# Reading a minibinder interface on hemerythrin

The starting design was a helical minibinder of 89 residues, set against a loop and the neighbouring helices of a bacterial hemerythrin. Nothing was assayed: all structures and all effects on binding are a model's predictions.

Target sequence: MAYIDWNESYSVGVKTMDDQHKKLIGMINQLHDAMKEGKGSSEIGSVLSGLSDYTKYHFTAEEKLLKENNYPMLLIQENRHKEFITKLDEFQKDVSSKNLAISLKVRDFLRDWLINHISGEDKKYMKYLNDKGIN

Starting binder: DEEALRAFREELKGPSFEDRVEGASLYLARLRREGFISAGEYREVKAYVKSPDVSAALLFVQQQPTERAKERMFRRVLREVRRERRRRQ

The predicted pose of the binder on its target:
Amino acid sequence: MAYIDWNESYSVGVKTMDDQHKKLIGMINQLHDAMKEGKGSSEIGSVLSGLSDYTKYHFTAEEKLLKENNYPMLLIQENRHKEFITKLDEFQKDVSSKNLAISLKVRDFLRDWLINHISGEDKKYMKYLNDKGIN
Amino acid sequence: DEEALRAFREELKGPSFEDRVEGASLYLARLRREGFISAGEYREVKAYVKSPDVSAALLFVQQQPTERAKERMFRRVLREVRRERRRRQ
């Protein structure tokens, strides 16, 4: 049983976005597993760095898709994405300082933010994109 | 134009009213930050962004295909805001 299991209710009705969301979930699970296995701060920082890089790639791809299709709420998406990236950058600095207590709070924040974002903001674009034939 | 705006309002039925106001507010702030509108124009329109008509119209400005069309449509929004302000006086 993974820390986060994919749930079909997380689908946003667009295969490429669902696949990327599944990959993000997998990377959070990797972070959790590293902590559960007692990995050092260097290994946890490496997993977090990879997660950060993929998050930025995913947000760029998602924003591009929404922009190309004139999604009216794009700026809300961009704003939420910028806020999260800022928080991720802060977390990477904290892990580099070897504060392990922060690492558990980071994992929980990432889980909660991602699932709420997918189920909330991302879900809102499903009907709009599907009505334009994008699925 | 009026038909296009009405059709656009129908597409917006999914997002909440709060989403529409937030989206419109963010767009208006971007217009100000990027120098497309003056501080005065920003304040005039911002005061009415919670109006369903104003928020929808701002989102419609965002949807226009060219910067020239966006400017023309924004000027319409500004005129409507100024007319509404006079009505409330």

The target's loop, N70 to M73, met several parts of the binder. F8 and L12 of binder helix 1 rested on target P72, and P15, in the following loop, on M73. From helix 4, L59 touched target M73, while Q62 and Q63 hydrogen-bonded to the target backbone at P72 and N70.

Binder helix 2 covered the helical part of the site. Its L26 lay against target L75 and I76, and Y27 against L75. Its D19 and E22 formed salt bridges with target K124 and R80, respectively.

Each trial made replacements in the incumbent, the best design up to that point.

## Helix 2 and the target's helical face

With the starting design as the baseline, D19P in trial 1 lowered predicted affinity. The aspartate had paired with target K124, although it also sat near the like charge of E121. The variant could not be placed with confidence. Proline has neither a charge nor a backbone NH, so a lost salt bridge and a disturbed helix were both plausible causes.

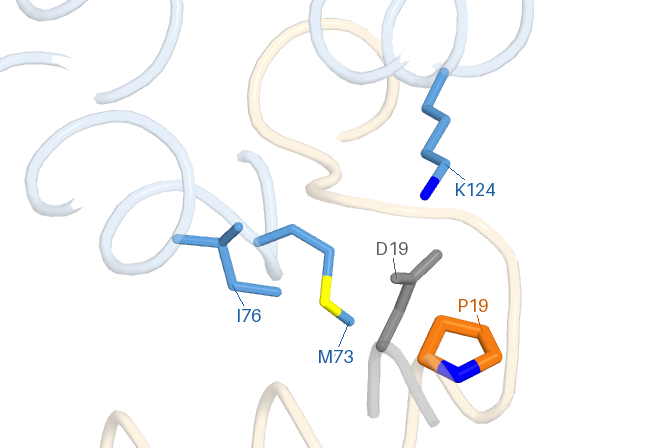
D19P near target M73, I76 and K124, with the old side chain gray, the new one orange and target residues blue. Only one of the repeated predictions is pictured each time, with dashes for its possible hydrogen bonds; only those that persist from model to model count as bonds in the text.

In trial 2, L26F in the binder weakened predicted binding. Leucine had nestled against target L75 and I76, whereas phenylalanine gave no reliable pose. Both are hydrophobic, which suggested that the flat, rigid ring was a poor shape for this aliphatic patch.

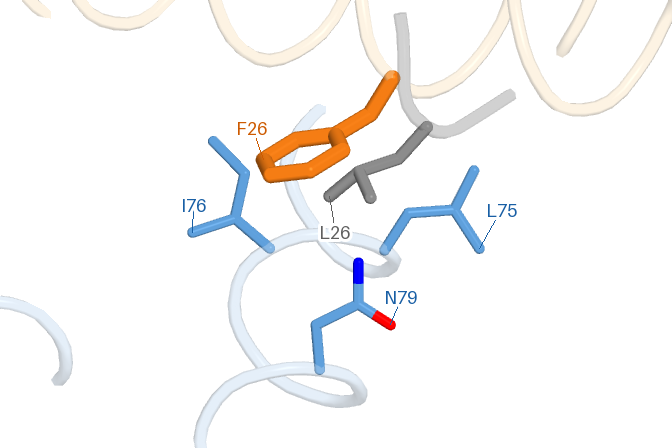
L26F beside target L75, I76 and N79.

When G23N was introduced into helix 2 in trial 3, modelled binding declined. Glycine had only grazed target I76, and with asparagine the docking became uncertain. Having no side chain, glycine may have let the helix approach more closely than a polar amide could.

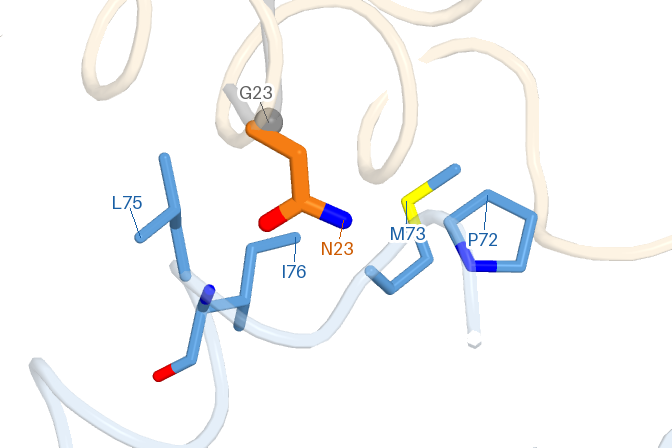
G23N with target P72, M73, L75 and I76.

## Side chains facing the N70 to M73 loop

Trial 4 examined L59W and Q63Y together, and the prediction was reduced binding. These helix 4 positions had supplied packing on target M73 and a hydrogen bond to the N70 backbone. No dependable arrangement emerged for the variant. The large rings may have crowded the loop, but neither could be blamed individually.

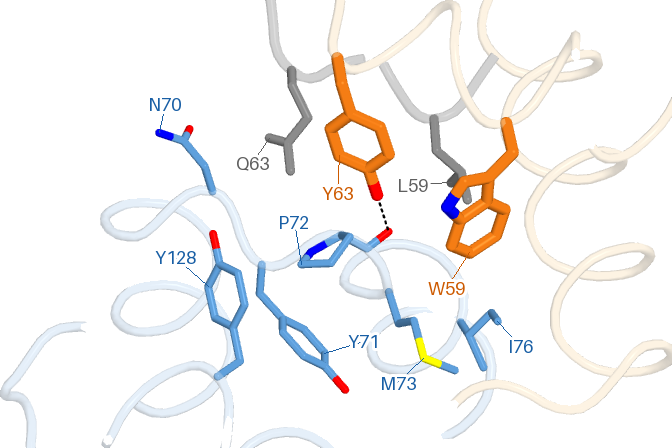
L59W and Q63Y near target N70 to M73, I76 and Y128.

Against the incumbent, Q63F in trial 5 was predicted to be about equivalent, and was not kept. Phenylalanine still leaned on target N70 but could not make glutamine's hydrogen bond. Elsewhere, binder L59 left target M73 and Q62 lost its bond to P72, while binder E11 settled on target Y128 and D19 moved away from E121. These gains and losses may have cancelled. Evidently position 63 could accommodate a ring.

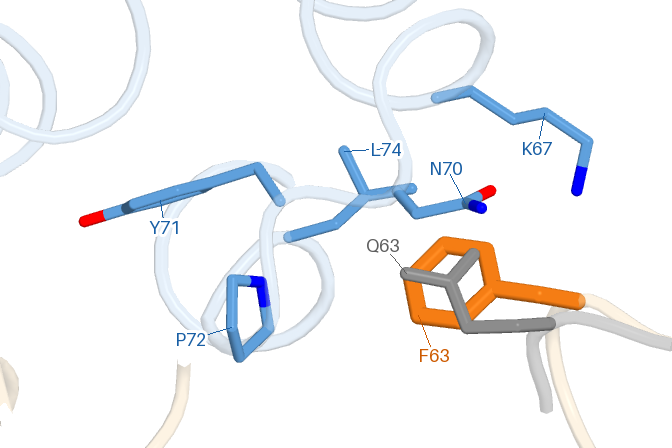
Q63F beside target K67, N70, Y71, P72 and L74.

Relative to the incumbent, R20K in trial 6 lowered computed affinity. This helix 2 arginine had only brushed target M73, yet lysine left the pose unresolved. Since the positive charge was preserved, arginine's longer reach or broad guanidinium group may have mattered.

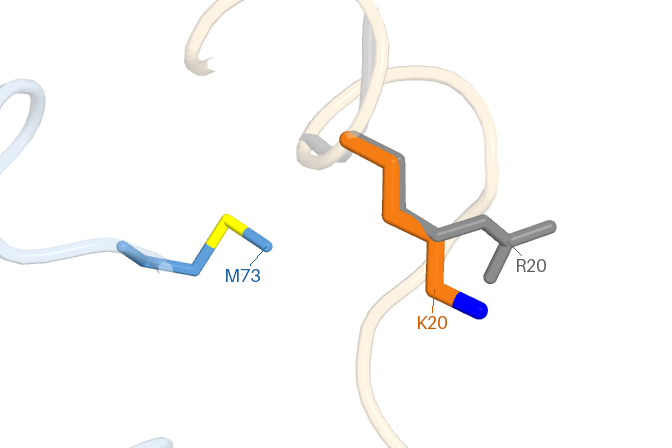
R20K next to target M73.

In trial 7, the binder replacements R20M and L59R weakened predicted binding. Both original residues had bordered target M73, the arginine only lightly, and the variant found no convincing placement. A charge at 59 might have suited methionine poorly, but losing R20 had already been costly, so the causes could not be separated.

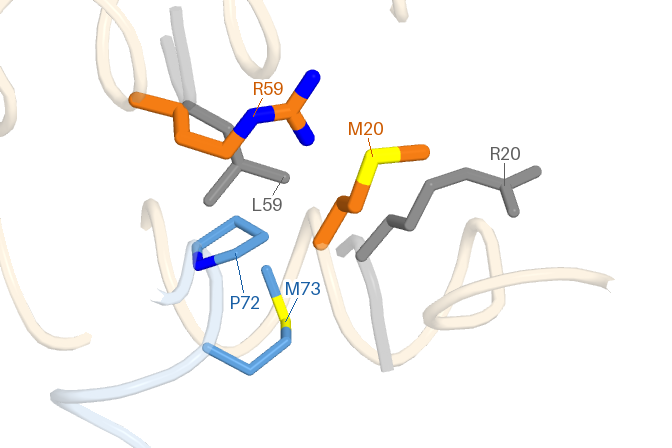
R20M and L59R near target P72 and M73.

## The margins of the interface

When F36L was introduced in trial 8, predicted binding improved, and this variant became the incumbent. Neither phenylalanine nor leucine at this binder loop position made lasting contact with the target. The contacts therefore offered no explanation, though an effect on the binder's own packing was possible.

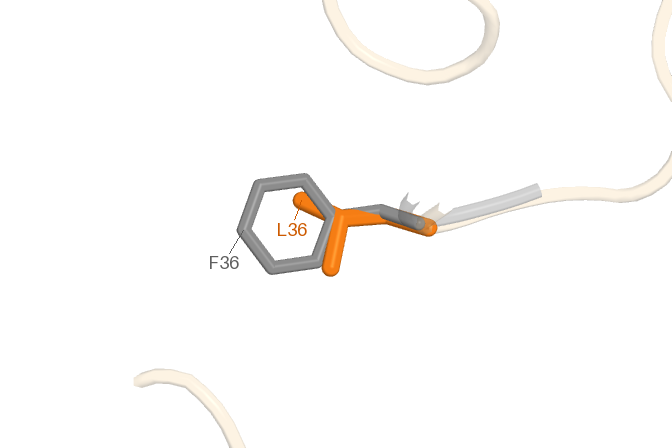
F36L, with no target residue close enough to draw.

Trial 9 tried A29E, with essentially no predicted effect on binding, and the incumbent stayed. This helix 2 position made no steady target contact before or after, so the added carboxylate apparently had little there to attract or repel.

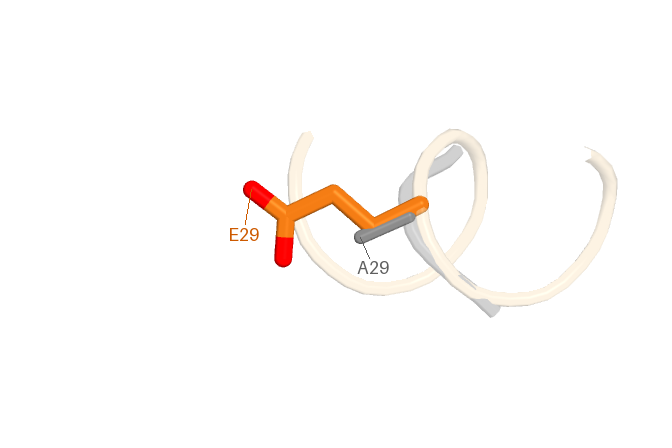
A29E, shown without any nearby target residue.

Compared with the incumbent, E11A in trial 10 was predicted to bind more weakly. The helix 1 glutamate had skimmed target Y128, and alanine no longer reached the target. A longer side chain seemed useful here, although so faint a contact was thin evidence.

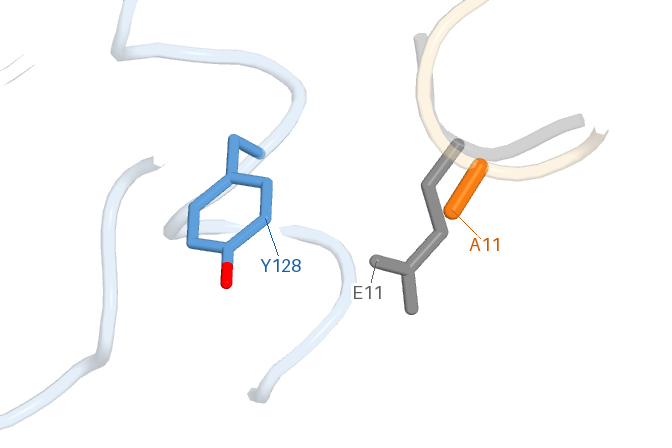
E11A near target Y128.

## The helices along the binding face

With the F36L design as the baseline, L26W in trial 11 sharply lowered predicted affinity. Leucine's fit against target L75 and I76 gave way to a complex with no trustworthy pose. Tryptophan is bulkier still than phenylalanine, and the result reinforced the inference that this patch demanded a particular shape.

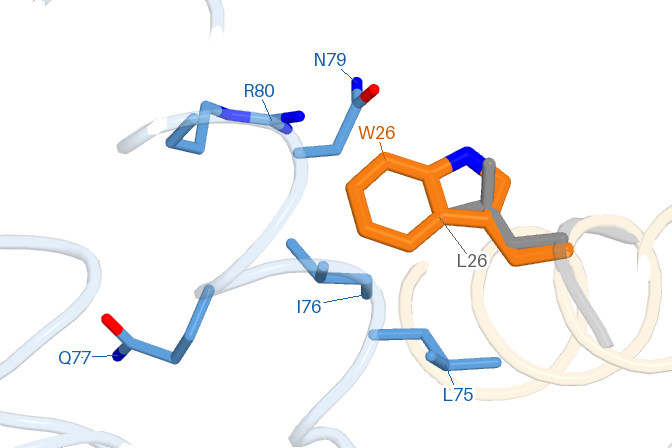
L26W among target L75, I76, Q77, N79 and R80.

In trial 12, L26I with Q62E in the binder greatly weakened modelled binding. The original residues had packed on target L75 and I76 and hydrogen-bonded to the P72 backbone, respectively; the variant's placement was uncertain. Isoleucine branches closer to the backbone than leucine, and charged glutamate cannot donate a hydrogen bond to a carbonyl as glutamine can. Either difference, or both, could have been responsible.

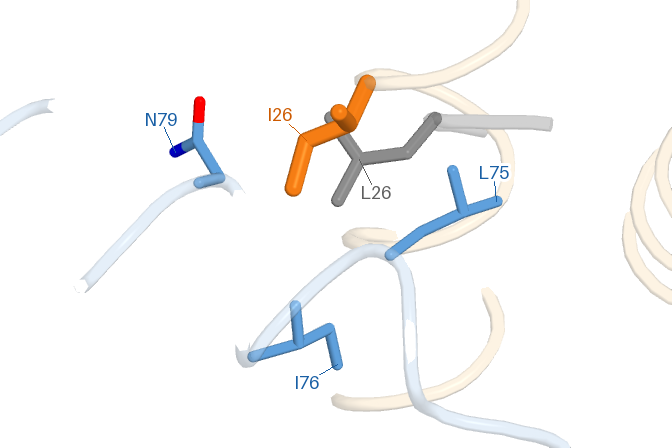
L26I beside target L75, I76 and N79.

When E11I and F17R were introduced together in trial 13, predicted binding improved, and both were carried forward. Binder position 11 exchanged a light touch on target Y128 for one on P72, while position 17, in helix 2, stayed clear of the target. Binder L26 also gained contact with target N79. Isoleucine may have suited the nonpolar proline ring, and arginine an exposed surface, but neither replacement was tried alone.

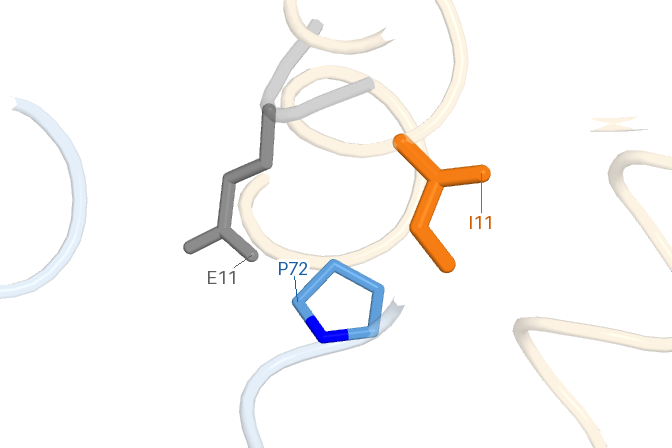
E11I next to target P72.

Trial 14 tested Q63S, and the prediction was reduced binding. Glutamine had both packed against and hydrogen-bonded with target N70, whereas serine held no steady contact. Binder L26 also lost its touch on target N79. Since phenylalanine had been tolerated earlier, reaching N70 appeared to matter more than being polar.

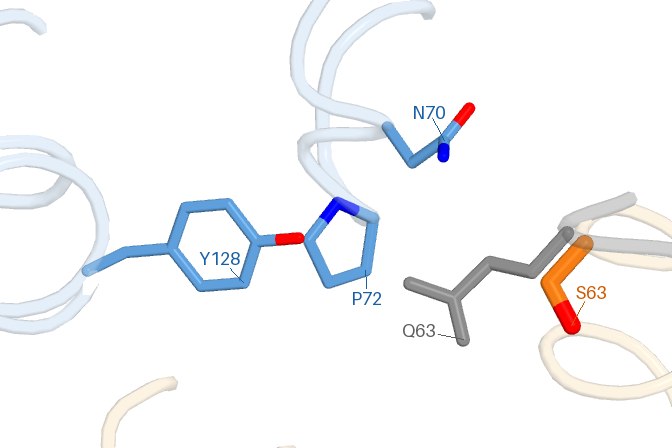
Q63S with target N70, P72 and Y128.

Against the incumbent, L26A in trial 15 was predicted to be far weaker. Leucine had by then spanned target L75, I76 and N79, and alanine yielded no credible pose. A methyl group probably left the patch underfilled. With both larger and smaller residues faring poorly, leucine looked closely matched to the space.

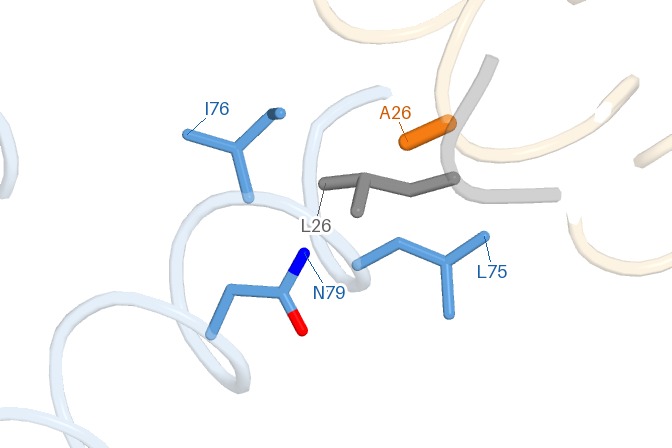
L26A facing target L75, I76 and N79.

Taking the same incumbent as the baseline, D19E in trial 16 greatly lowered predicted affinity. Yet glutamate kept the salt bridge to target K124, packed against that lysine, and no longer sat close to E121. A new like-charge approach appeared between binder E10 and target D131, hinting that the extra methylene had shifted the binder. The contacts did not fully explain so large a loss, but a salt bridge alone was evidently not enough.

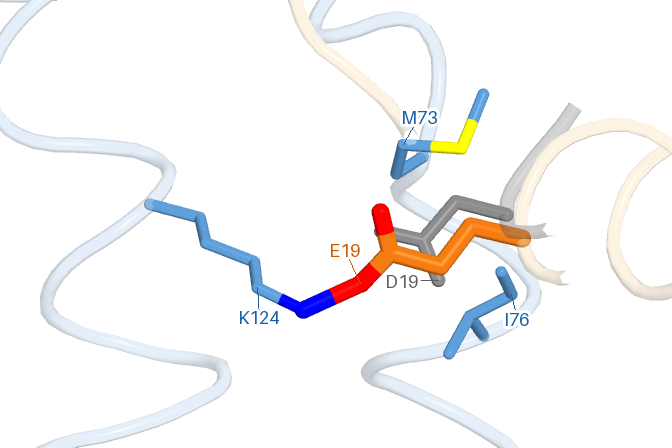
D19E near target M73, I76 and K124.

In trial 17, R20E in the binder weakened computed binding. Glutamate grazed target M73 much as arginine had, so the contacts did not account for the decline. Charge reversal may have contributed, but lysine had also fared worse, pointing to something more particular about arginine.

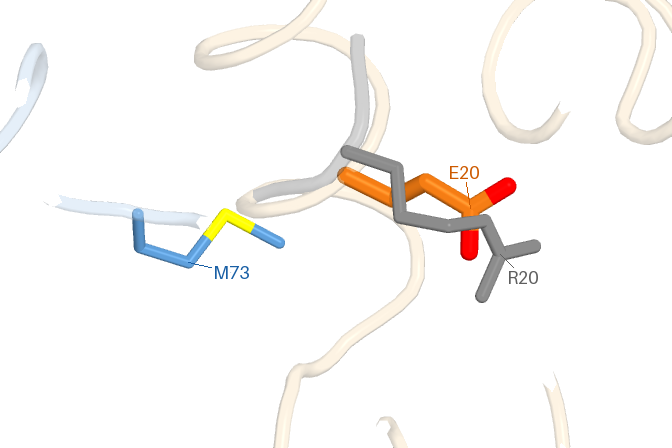
R20E beside target M73.

## The loop after helix 1, and helix 4

When P15F was introduced in trial 18, predicted binding improved greatly, making this variant the incumbent. Proline had rested on target M73 alone, while phenylalanine extended across Y71, P72 and M73. Binder D19 also gained packing on target K124, and R20 on M73. Aromatic rings pair well with tyrosine, proline and methionine, so the new side chain probably covered a surface that proline had left open.

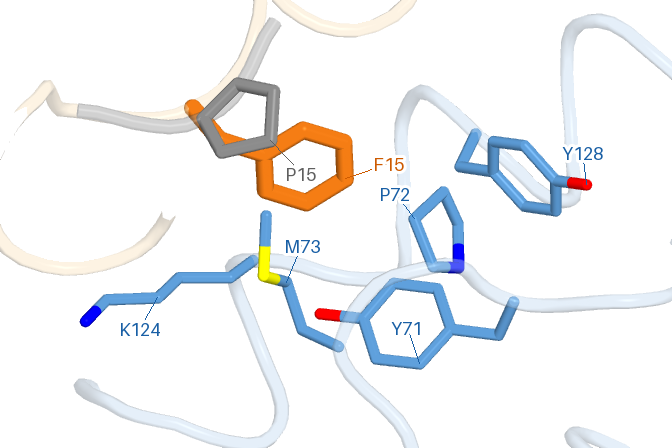
P15F with target Y71, P72, M73, K124 and Y128.

Trial 19 examined V61M, which left predicted binding about the same and was not adopted. Neither residue at this helix 4 position engaged the target steadily. Binder D19 picked up contact with target I76, without evident benefit.

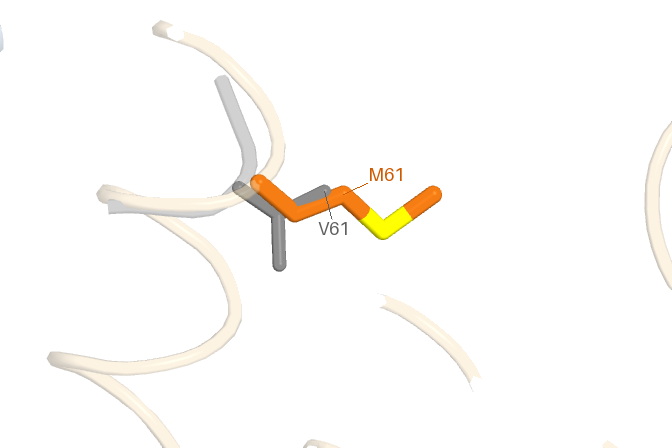
V61M, with no target residue within drawing range.

## What this surface asks of a binder

The best design was the one from trial 18, carrying E11I, P15F, F17R and F36L. It was predicted to bind far better than the start, with a confidently modelled interface.

Final binder: DEEALRAFREILKGFSREDRVEGASLYLARLRREGLISAGEYREVKAYVKSPDVSAALLFVQQQPTERAKERMFRRVLREVRRERRRRQ

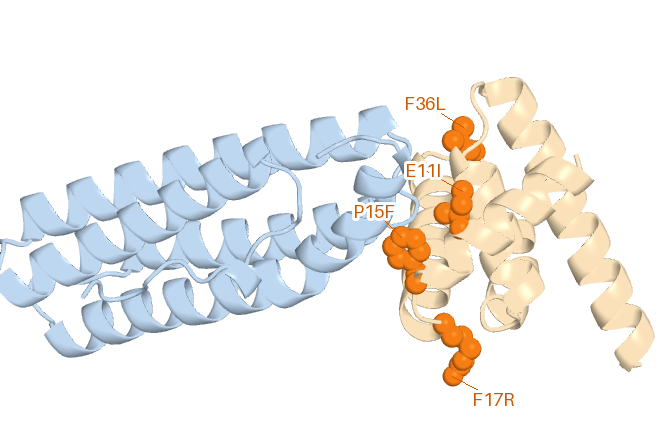
The final complex, with the target pale blue, the binder pale orange and side chains that differ from the start as orange spheres.

The predictions favored nonpolar cover for the target's loop, above all phenylalanine at binder position 15 across Y71, P72 and M73. In the final model, binder F8 also lay on target P72, I11 on Y128 and R20 on M73. For target L75 and I76, they favored leucine at binder 26, with Y27 and R30 adding packing on L75 and glycine retained at 23.

Around this core, the predictions favored aspartate at binder 19 facing target K124, arginine at 20, and a side chain at 63 long enough to reach target N70. Binder E22's salt bridge to R80 and Q62's hydrogen bond to the P72 backbone remained, though neither was tested in isolation.

The changes to avoid, by these predictions, were aromatic rings or alanine at binder 26, asparagine at 23, proline at 19, glutamate at 20, and very short side chains at 11 or 63. Even the conservative replacements D19E and R20K were disfavored, suggesting that this target asked for the right length and shape as well as the right charge.